# Designing a minibinder for the sheet edge of a ROK family protein

The edge of a β-sheet poses an awkward chemical problem. Its backbone groups can already hydrogen-bond to water, so a binder has to offer more than an exchange of partners. It must also suit the mixture of greasy and charged side chains on either face of the sheet.

The target here was a ROK family protein from Candidatus Minimicrobia, possibly a single domain of it. All structures and binding outcomes below are computational predictions, and none came from an assay.

Target sequence: MIITVDTGGTKTLVASFDEEKNPKHIIKFPTPKNVNQYIQRVADQIHLIANDKPIDAISVALPGVVKDGVAVWCQNFGWNNQPIRELFSEHFPIATNIYRQ

Starting binder, 88 residues: MSEELEKEIEKFRKYFKFFLFQFELVWERGKEKNPDGKKNFALVQIFNIKDKLFPFPFEVEDGLTYEEARKKLEEKFEEFLEKYKKAQ

This is the structural model for those sequences.
């Protein structure tokens, strides 16, 4: 399945899609302003939606500036230099592989 | 190129088309908030292939039009594919 996360300043939308791009689950919730709460809330919803089924891809859209998986500046949240990719990797395990290329 | 690699590349292209669909939806929503302005889009893409996560950052520069940003994302994706092929 494919998971998409649309992060807005007020609301975050998490959706799942099958391999034929049909939406299966759509969940919307208020965007947590604390980065750790944001990561945990999003991860919890992805885990519930996936229900132990394989996740083929996760796409996360953020408002603001991101460079090399770091949220350099998210004005709406007061985030500076938050390691978003690293934080998500704690919930969706990277086996022995480090980001290559 | 092996059949297994071809299948992996096809999965990457399928997921990238989906990523572009998400990008378009986010862009359309942003038009109402920033009719005069530049848009900052930050995307985090995580692929789970063979039980390995392949995170690669897609960065979109400030002040781009939709067409410019989309073209940049497509170019970055093709660069990723070339690097992935070489590493195999």
């Amino acid at each position: 399945m494919i998971i998409t996360v649309d992060t807005g300043g007020t609301k975050t939308l998490v959706a799942s899609f099958d391999e034929e791009k049909n939406p299966k689950h759509i969940i919307k919730f208020p965007t947590p302003k604390n980065v750790n709460q944001y990561i945990q809330r999003v991860a919890d919803q992805i885990h519930l939606i996936a229900n132990d089924k394989p996740i083929d891809a996760i796409s996360v859209a953020l408002p603001g500036v991101v460079k090399d998986g770091v949220a350099v500046w998210c004005q709406n949240f007061g985030w500076n230099n938050q390691p978003i990719r690293e934080l998500f990797s704690e919930h969706f395990p990277i086996a022995t592989n480090i980001y290559r290329q | 190129m092996s059949e297994e690699l071809e299948k992996e590349i096809e999965k990457f292209r399928k997921y990238f088309k989906f990523f572009l669909f998400q990008f378009e939806l986010v862009w359309e929503r942003g038009k109402e908030k920033n009719p005069d302005g530049k848009k900052n889009f930050a995307l985090v893409q995580i692929f789970n292939i063979k039980d390995k996560l392949f995170p690669f950052p897609f960065e979109v520069e400030d002040g781009l039009t939709y067409e410019e940003a989309r073209k940049k994302l497509e170019e970055k994706f093709e660069e990723f594919l070339e690097k992935y092929k070489k590493a195999q």

The binder's first strand paired with the target strand around Ile58, Val60 and Leu62, while its first helix and second strand reached the surfaces on either side. A script chose the replacements, always in the binder, and made them on the working design, meaning the best so far.

## The binder's strands

The first design carried Gln45Met, at a first-strand glutamine that hydrogen-bonded to target Ser59. The modelled interaction got much weaker, and the binder could not be placed reliably. Methionine lacks glutamine's amide, so the interface as it then stood may have depended on that bond.

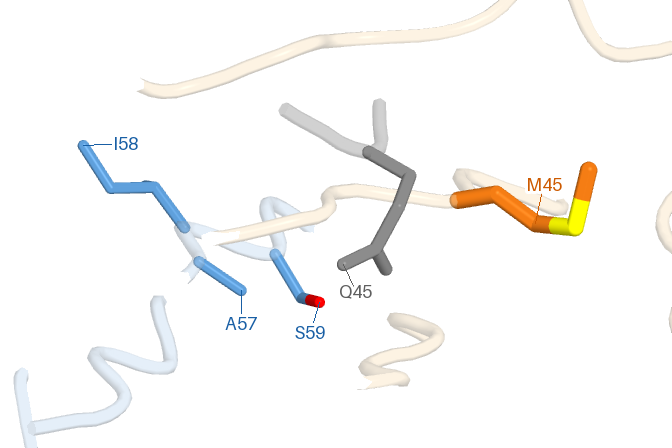
Gln45Met laid onto the earlier design's pose, with the old side chain gray, the new one orange, and target Ala57, Ile58 and Ser59 blue. Dashes in these pictures mark polar contacts in a single prediction; the description keeps to bonds found in a majority of the models.

Phe54Ile changed a second-strand residue with no consistent target contact. Predicted binding stayed about level, and phenylalanine was retained. Isoleucine found no partner either, which probably explained the indifference.

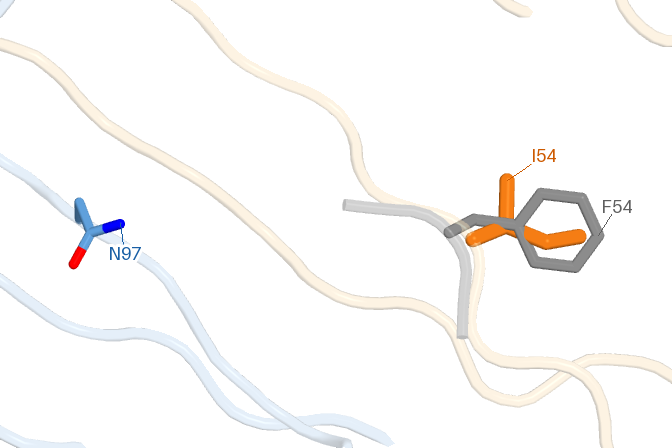
Phe54Ile, shown with target Asn97.

Next came Leu25Lys + Leu53Gln + Phe54Tyr. Of the old residues, only Leu53 on the second strand had steadily touched the target, at Pro93 and Ile94. By the model, this version was more likely to bind, and it became the working design. Gln53 kept those contacts and added a backbone hydrogen bond with target Ala95, while Tyr54 rested against target Ala95 and Ile98. Binder Phe41 also gained a backbone bond with target Gly64, but Lys25, on the helix, had no regular partner. Better seating of the strands was a plausible cause, though no single replacement could be credited.

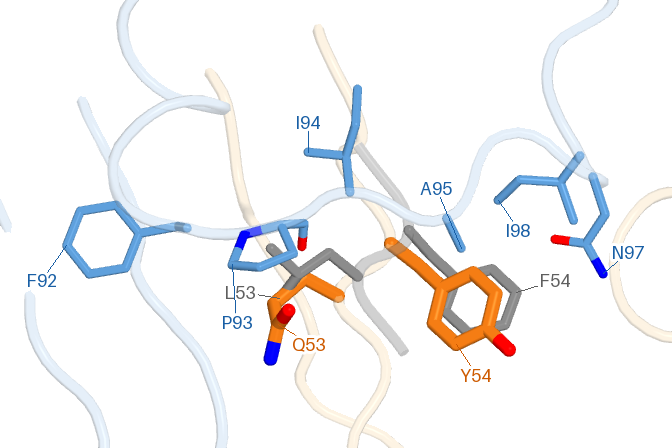
Leu53Gln + Phe54Tyr beside target Pro93, Ile94, Ala95 and Ile98.

## The helix and the paired strand

Tyr15Lys replaced a helix ring that lay against target Ile2, Asp56 and Ala57. The design was far less likely to bind, by the model, and was dropped. No dependable bound arrangement emerged. Lysine might seem a natural partner for aspartate, but its thin chain apparently could not stand in for the broad ring.

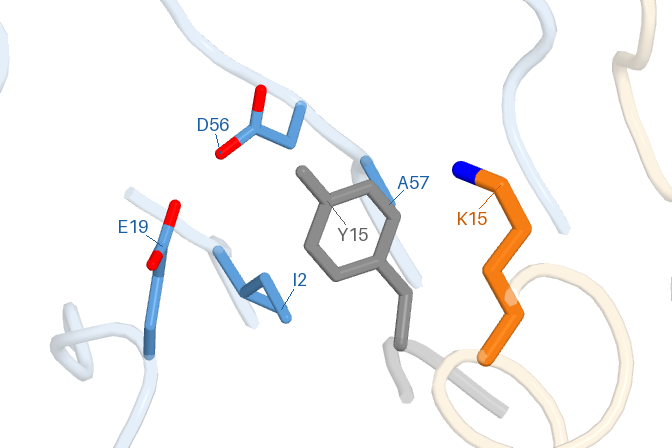
Tyr15Lys among target Ile2, Glu19, Asp56 and Ala57.

Asn40Thr + Val44Arg + Phe47Asn altered the first strand and the loop before it. Asn40 and Val44 had made backbone bonds with target Gly64 and Val60, respectively, and Phe47 had grazed target Asp56 and Ala57. The modelled interaction weakened sharply, so none was kept. With no trustworthy structure, the cause was uncertain, although losing valine and phenylalanine, both good strand formers, may have unsettled the pairing.

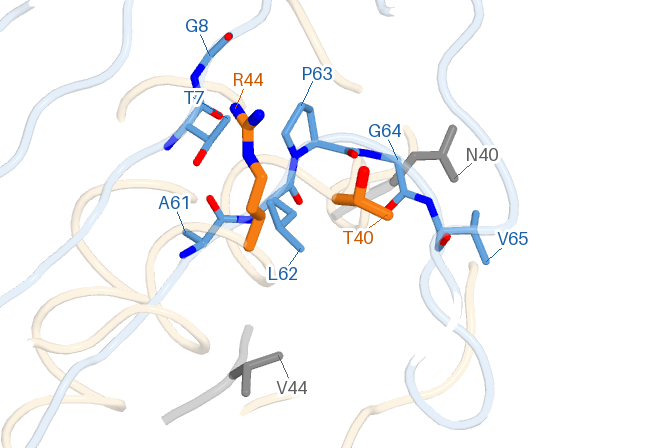
Asn40Thr + Val44Arg laid onto the earlier design's pose, near target Thr7, Gly8 and the stretch from Ala61 to Val65.

In Gln22Leu + Glu59Gln, the outgoing helix glutamine had touched target Thr4 and Ser59 and hydrogen-bonded to the backbone of Val5 and Ser59. The second-strand glutamate had leaned on target Val65. The computed interaction grew stronger, and both replacements were carried forward. Leu22 settled against target Asp6, Ser59, Val60 and Ala61, and binder Lys25 now formed a salt bridge with Asp6, although binder Gln45 lost its packing against Ser59. Gln59 kept the Val65 contact and hydrogen-bonded to the target backbone at Gly64 and Val66. Either could have helped: leucine offers a compact nonpolar surface, and glutamine can donate hydrogen bonds where charged glutamate cannot.

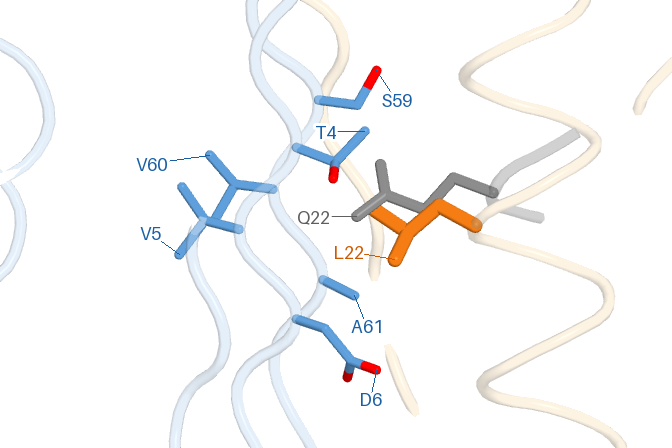
Gln22Leu with target Thr4 to Asp6 and Ser59 to Ala61.

Arg29Met removed the charge from a helix residue salt-bridged to target Asp6. Binding became much less likely in the model, and arginine stayed. Methionine only brushed Asp6, the binder shifted, and its Leu22 came away from target Asp6, Val60 and Ala61. The salt bridge seemed to hold this part of the helix in position.

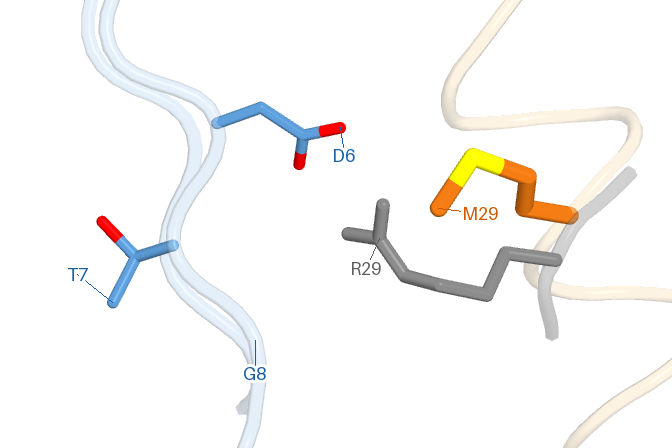
Arg29Met next to target Asp6, Thr7 and Gly8.

Tyr15Lys + Ile46Phe followed. Tyr15 then touched target Ile2, Glu19, Asp56 and Ala57, with a hydrogen bond to Glu19, while Ile46 paired with the backbone of target Ile58 and contacted Ile98. The result was a weaker modelled interaction, and the pair was discarded. Lys15 reached only Asp56 and Ala57. Phe46 kept the backbone bond and met target Ile58, Val60, Arg85 and Phe88, but the binder moved and lost its Lys25 salt bridge. Given the earlier result for Tyr15Lys alone, the missing tyrosine was the likelier culprit.

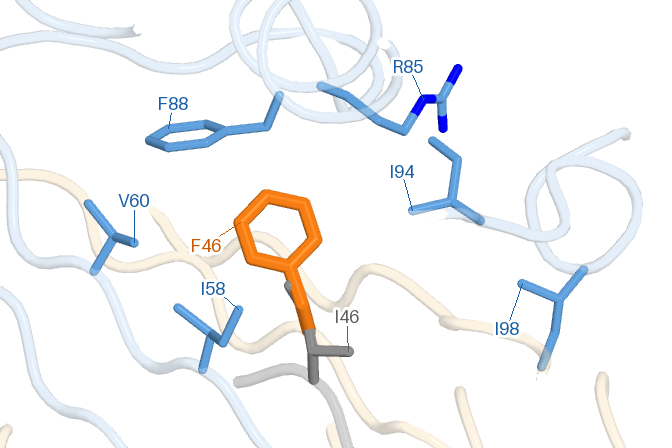
Ile46Phe amid target Ile58, Val60, Arg85 and Phe88.

## The charged rim and the helix face

Pro57Glu put an acid at a second-strand position that had lacked a lasting contact. This strengthened the modelled interaction and joined the working design. Glu57 formed a salt bridge with target Arg85, lay against Lys67 and hydrogen-bonded to the backbone of Asp68 and Gly69. Binder Gln45 and Pro55 gained packing too. Together, these gains presumably outweighed repulsion from the nearby target Asp68.

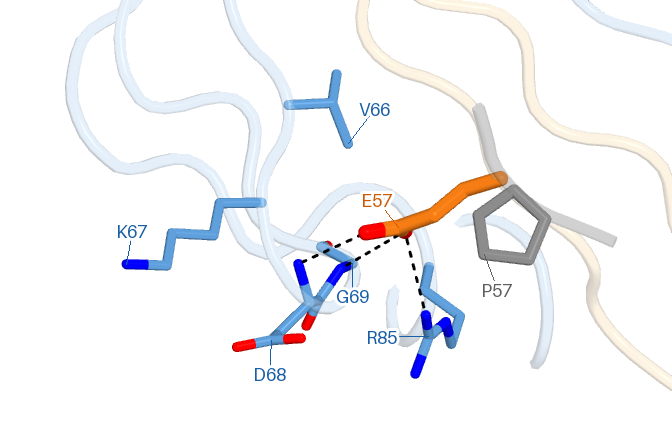
Pro57Glu with target Lys67, Asp68, Gly69 and Arg85.

On the helix, Lys14Leu replaced a residue that both touched target Glu19 and salt-bridged to it. The design was about as likely to bind, by the model, and was not adopted. Leucine preserved the contact without the charge, suggesting that this bridge contributed little, as is common where water competes.

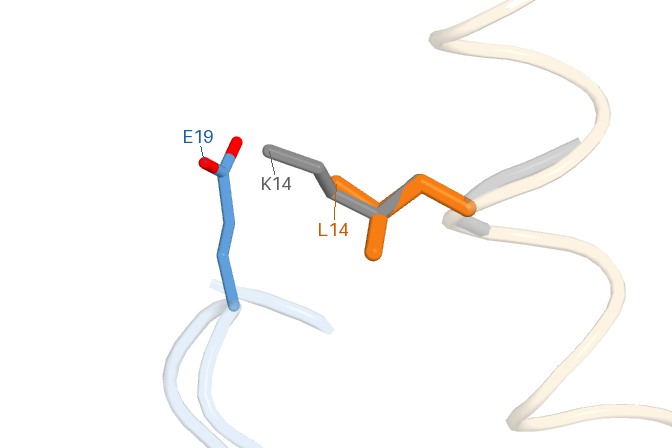
Lys14Leu beside target Glu19.

Leu22Met exchanged the leucine resting on target Asp6, Ser59, Val60 and Ala61 for a longer, unbranched side chain. The predicted interaction weakened, so leucine remained. Met22 contacted target Thr4 instead, binder Lys25 lost its bridge to Asp6, and binder Tyr15 left Ala57. Shape appeared to matter here as well as greasiness.

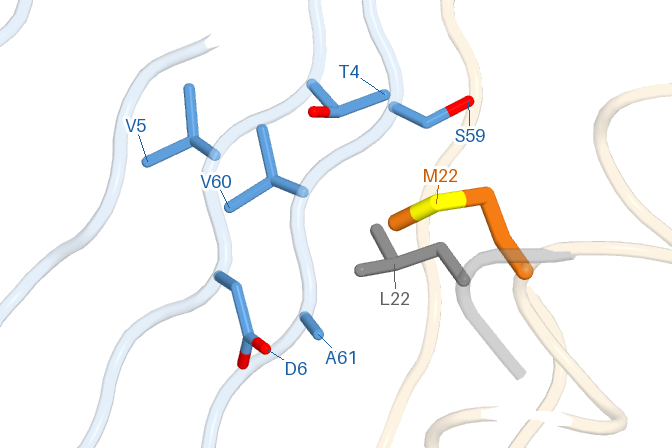
Leu22Met near target Thr4, Asp6, Ser59, Val60 and Ala61.

Gln45Met was then tried again, with the glutamine now touching target Ala57 and Ser59 and still hydrogen-bonded to the serine. Predicted binding hardly changed, and the working design stood. Met45 skimmed target Ile58 and Ser59. Binder Phe19 gained contacts with target Ile2, Thr4 and Ala57, while some packing elsewhere was lost. The interface built up since the first attempt may have made the hydrogen bond dispensable.

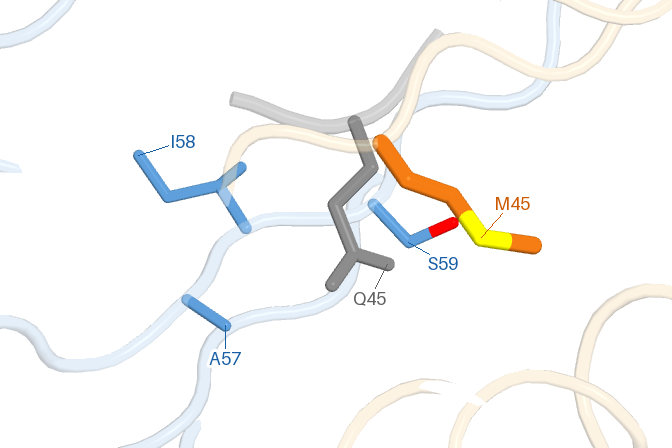
Gln45Met alongside target Ala57, Ile58 and Ser59.

Lys14Arg offered target Glu19 a different positive partner in place of the bridging lysine. The model showed no real difference, and lysine was kept. Arginine formed the same salt bridge without the packing, consistent with a tolerant position.

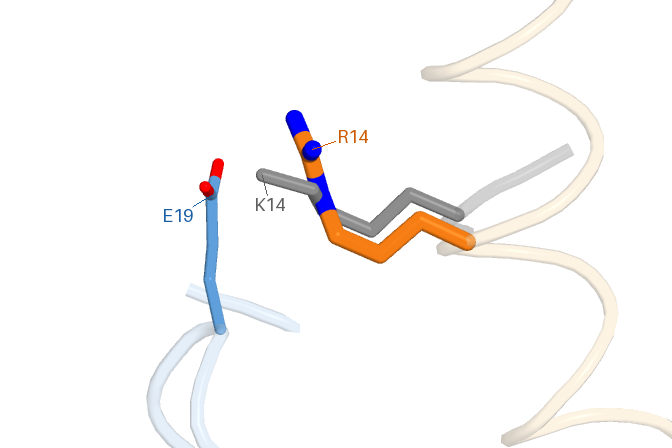
Lys14Arg opposite target Glu19.

Phe18Ala + Leu22Gln + Gln59Glu combined two reversions with the removal of a helix ring that covered target Ile2, Phe17, Glu19 and Lys21. Leu22 had occupied its patch by target Val60, and Gln59 had bonded to target Gly64 and Val66. This design was far less likely to bind, by the model, and was set aside. Ala18 and Glu59 scarcely reached the target, and Gln22 returned to target Thr4 and Ser59. The binder shifted, losing its Lys25 salt bridge and Gln45 hydrogen bond. Undoing a favorable pair probably contributed, so the cost of Phe18Ala alone remained unknown.

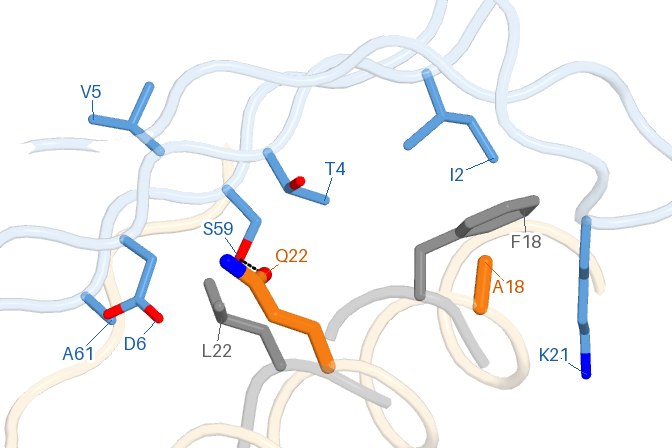
Phe18Ala + Leu22Gln with target Ile2, Thr4, Asp6, Lys21 and Ser59.

## The strands and their connecting loop

Asp51Tyr changed a loop residue that had no regular partner on the target. The modelled interaction was essentially unchanged, and aspartate stayed. The ring made only glancing contact with target Asn97, probably too little to matter.

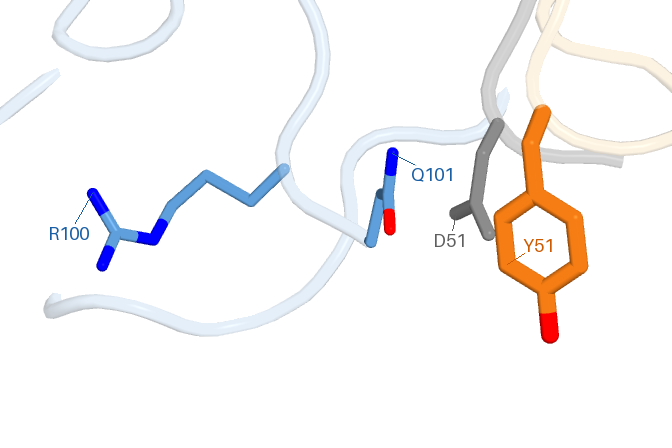
Asp51Tyr, shown with target Arg100 and Gln101.

Val44Trp enlarged a first-strand residue whose contact had been a backbone bond with target Val60. Binding was about equally likely in the model, so valine was retained. Tryptophan kept the bond and spread over target Val60, Leu62, Ile84 and Phe88, while binder Pro55 traded target Arg85 for Tyr99. There was evidently room for a large nonpolar group, but the contacts did not explain why filling it brought no gain.

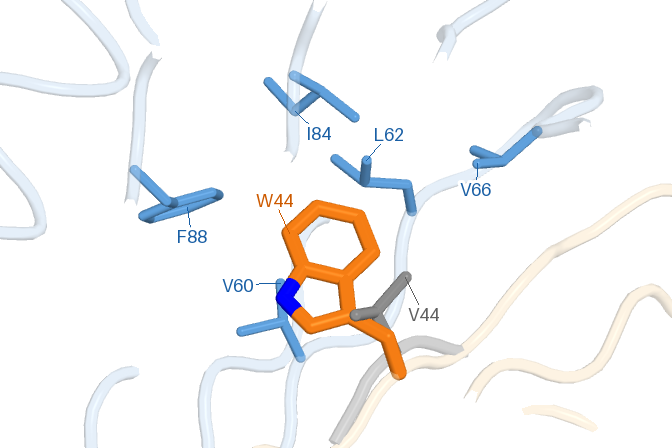
Val44Trp among target Val60, Leu62, Val66, Ile84 and Phe88.

Pro55Ile replaced a second-strand proline lying against target Arg85. The modelled interaction got stronger, making this the working design. Ile55 touched the same arginine, but binder Val44 now reached target Phe88, and binder Ile46 reached Phe88 and Ile94. Binder Glu57 lost both its hydrogen bond to target Asp68 and its closeness to that negative charge. Isoleucine suits a strand better than proline does, and may have helped its neighbors settle.

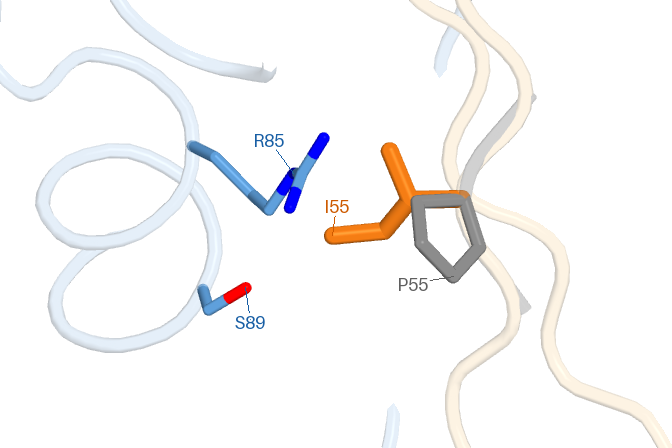
Pro55Ile beside target Arg85 and Ser89.

Arg29Pro + Leu43Pro + Phe47Ile changed the arginine bridged to target Asp6, a leucine touching target Ala61, and a phenylalanine in faint contact with target Asp56, Ala57 and Ile94. The predicted interaction became far weaker, and the design was rejected. Pro29 had no consistent partner, while Pro43 and Ile47 made only marginal contacts. Binder Asn40 lost its backbone bond with target Gly64, and some of the newly gained packing disappeared. The missing salt bridge could have accounted for much of this, and proline, which has no backbone NH, may also have distorted the helix and strand.

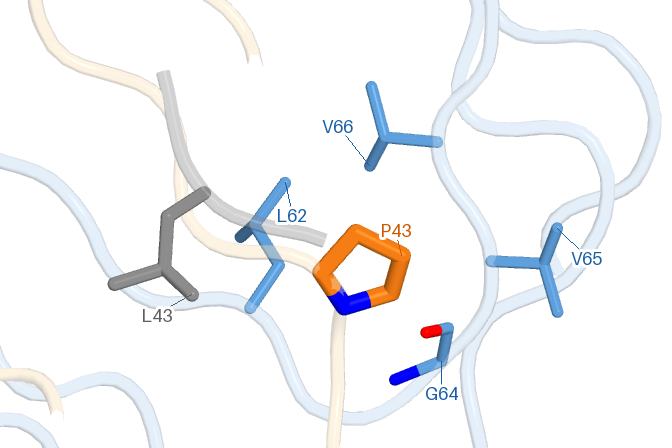
Leu43Pro, with the old binder laid onto the new pose, near target Leu62, Gly64, Val65 and Val66.

## The whole interface

The best design was the one produced by Pro55Ile, carrying Gln22Leu + Leu25Lys + Leu53Gln + Phe54Tyr + Pro55Ile + Pro57Glu + Glu59Gln. By the model, it was far more likely to bind than the starting binder, and its interface was predicted with confidence.

Final sequence: MSEELEKEIEKFRKYFKFFLFLFEKVWERGKEKNPDGKKNFALVQIFNIKDKQYIFEFQVEDGLTYEEARKKLEEKFEEFLEKYKKAQ

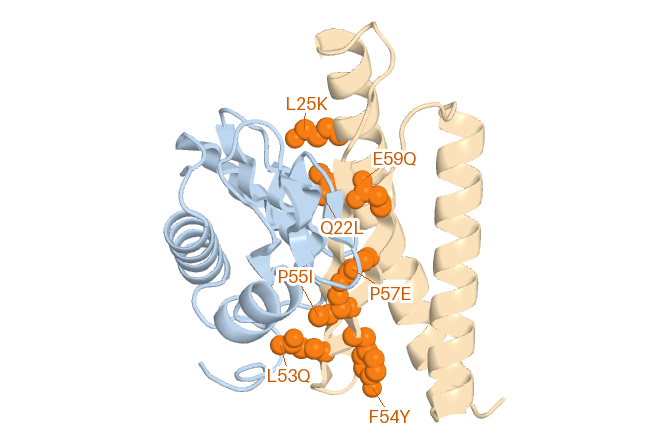
The final complex, with the target pale blue, the binder pale orange and the side chains that differ from the start as orange spheres.

The predictions favored a binder built around a regular strand, with positions 42, 44, 46 and 48 pairing with the backbone of target Leu62, Val60, Ile58 and Asp56. Nonpolar side chains at binder positions 44 and 46 met target Phe88, though extra bulk at 44 earned nothing.

On the binder's helix, they favored tyrosine at 15 over target Ile2 and Ala57, leucine at 22 against target Ser59 to Ala61, and arginine at 29 facing target Asp6. Binder Phe18 and Lys25 joined those patches, but neither was tested alone. On the second strand, the preferred residues were isoleucine at 55 and glutamate at 57, both meeting target Arg85. Glutamines at 53 and 59, each introduced with other replacements, ended up hydrogen-bonded to target Ser89 and to the backbone of target Gly64 and Val66, respectively.

The predictions argued against lysine at binder position 15, methionine at 22 and loss of the charge at 29. Less directly, they warned against putting proline or a charge into the middle of the pairing strand. Position 14 and the loop at 51 were forgiving, whereas Gln45 could be spared only in a later design, so a replacement is best judged in the interface that will actually carry it.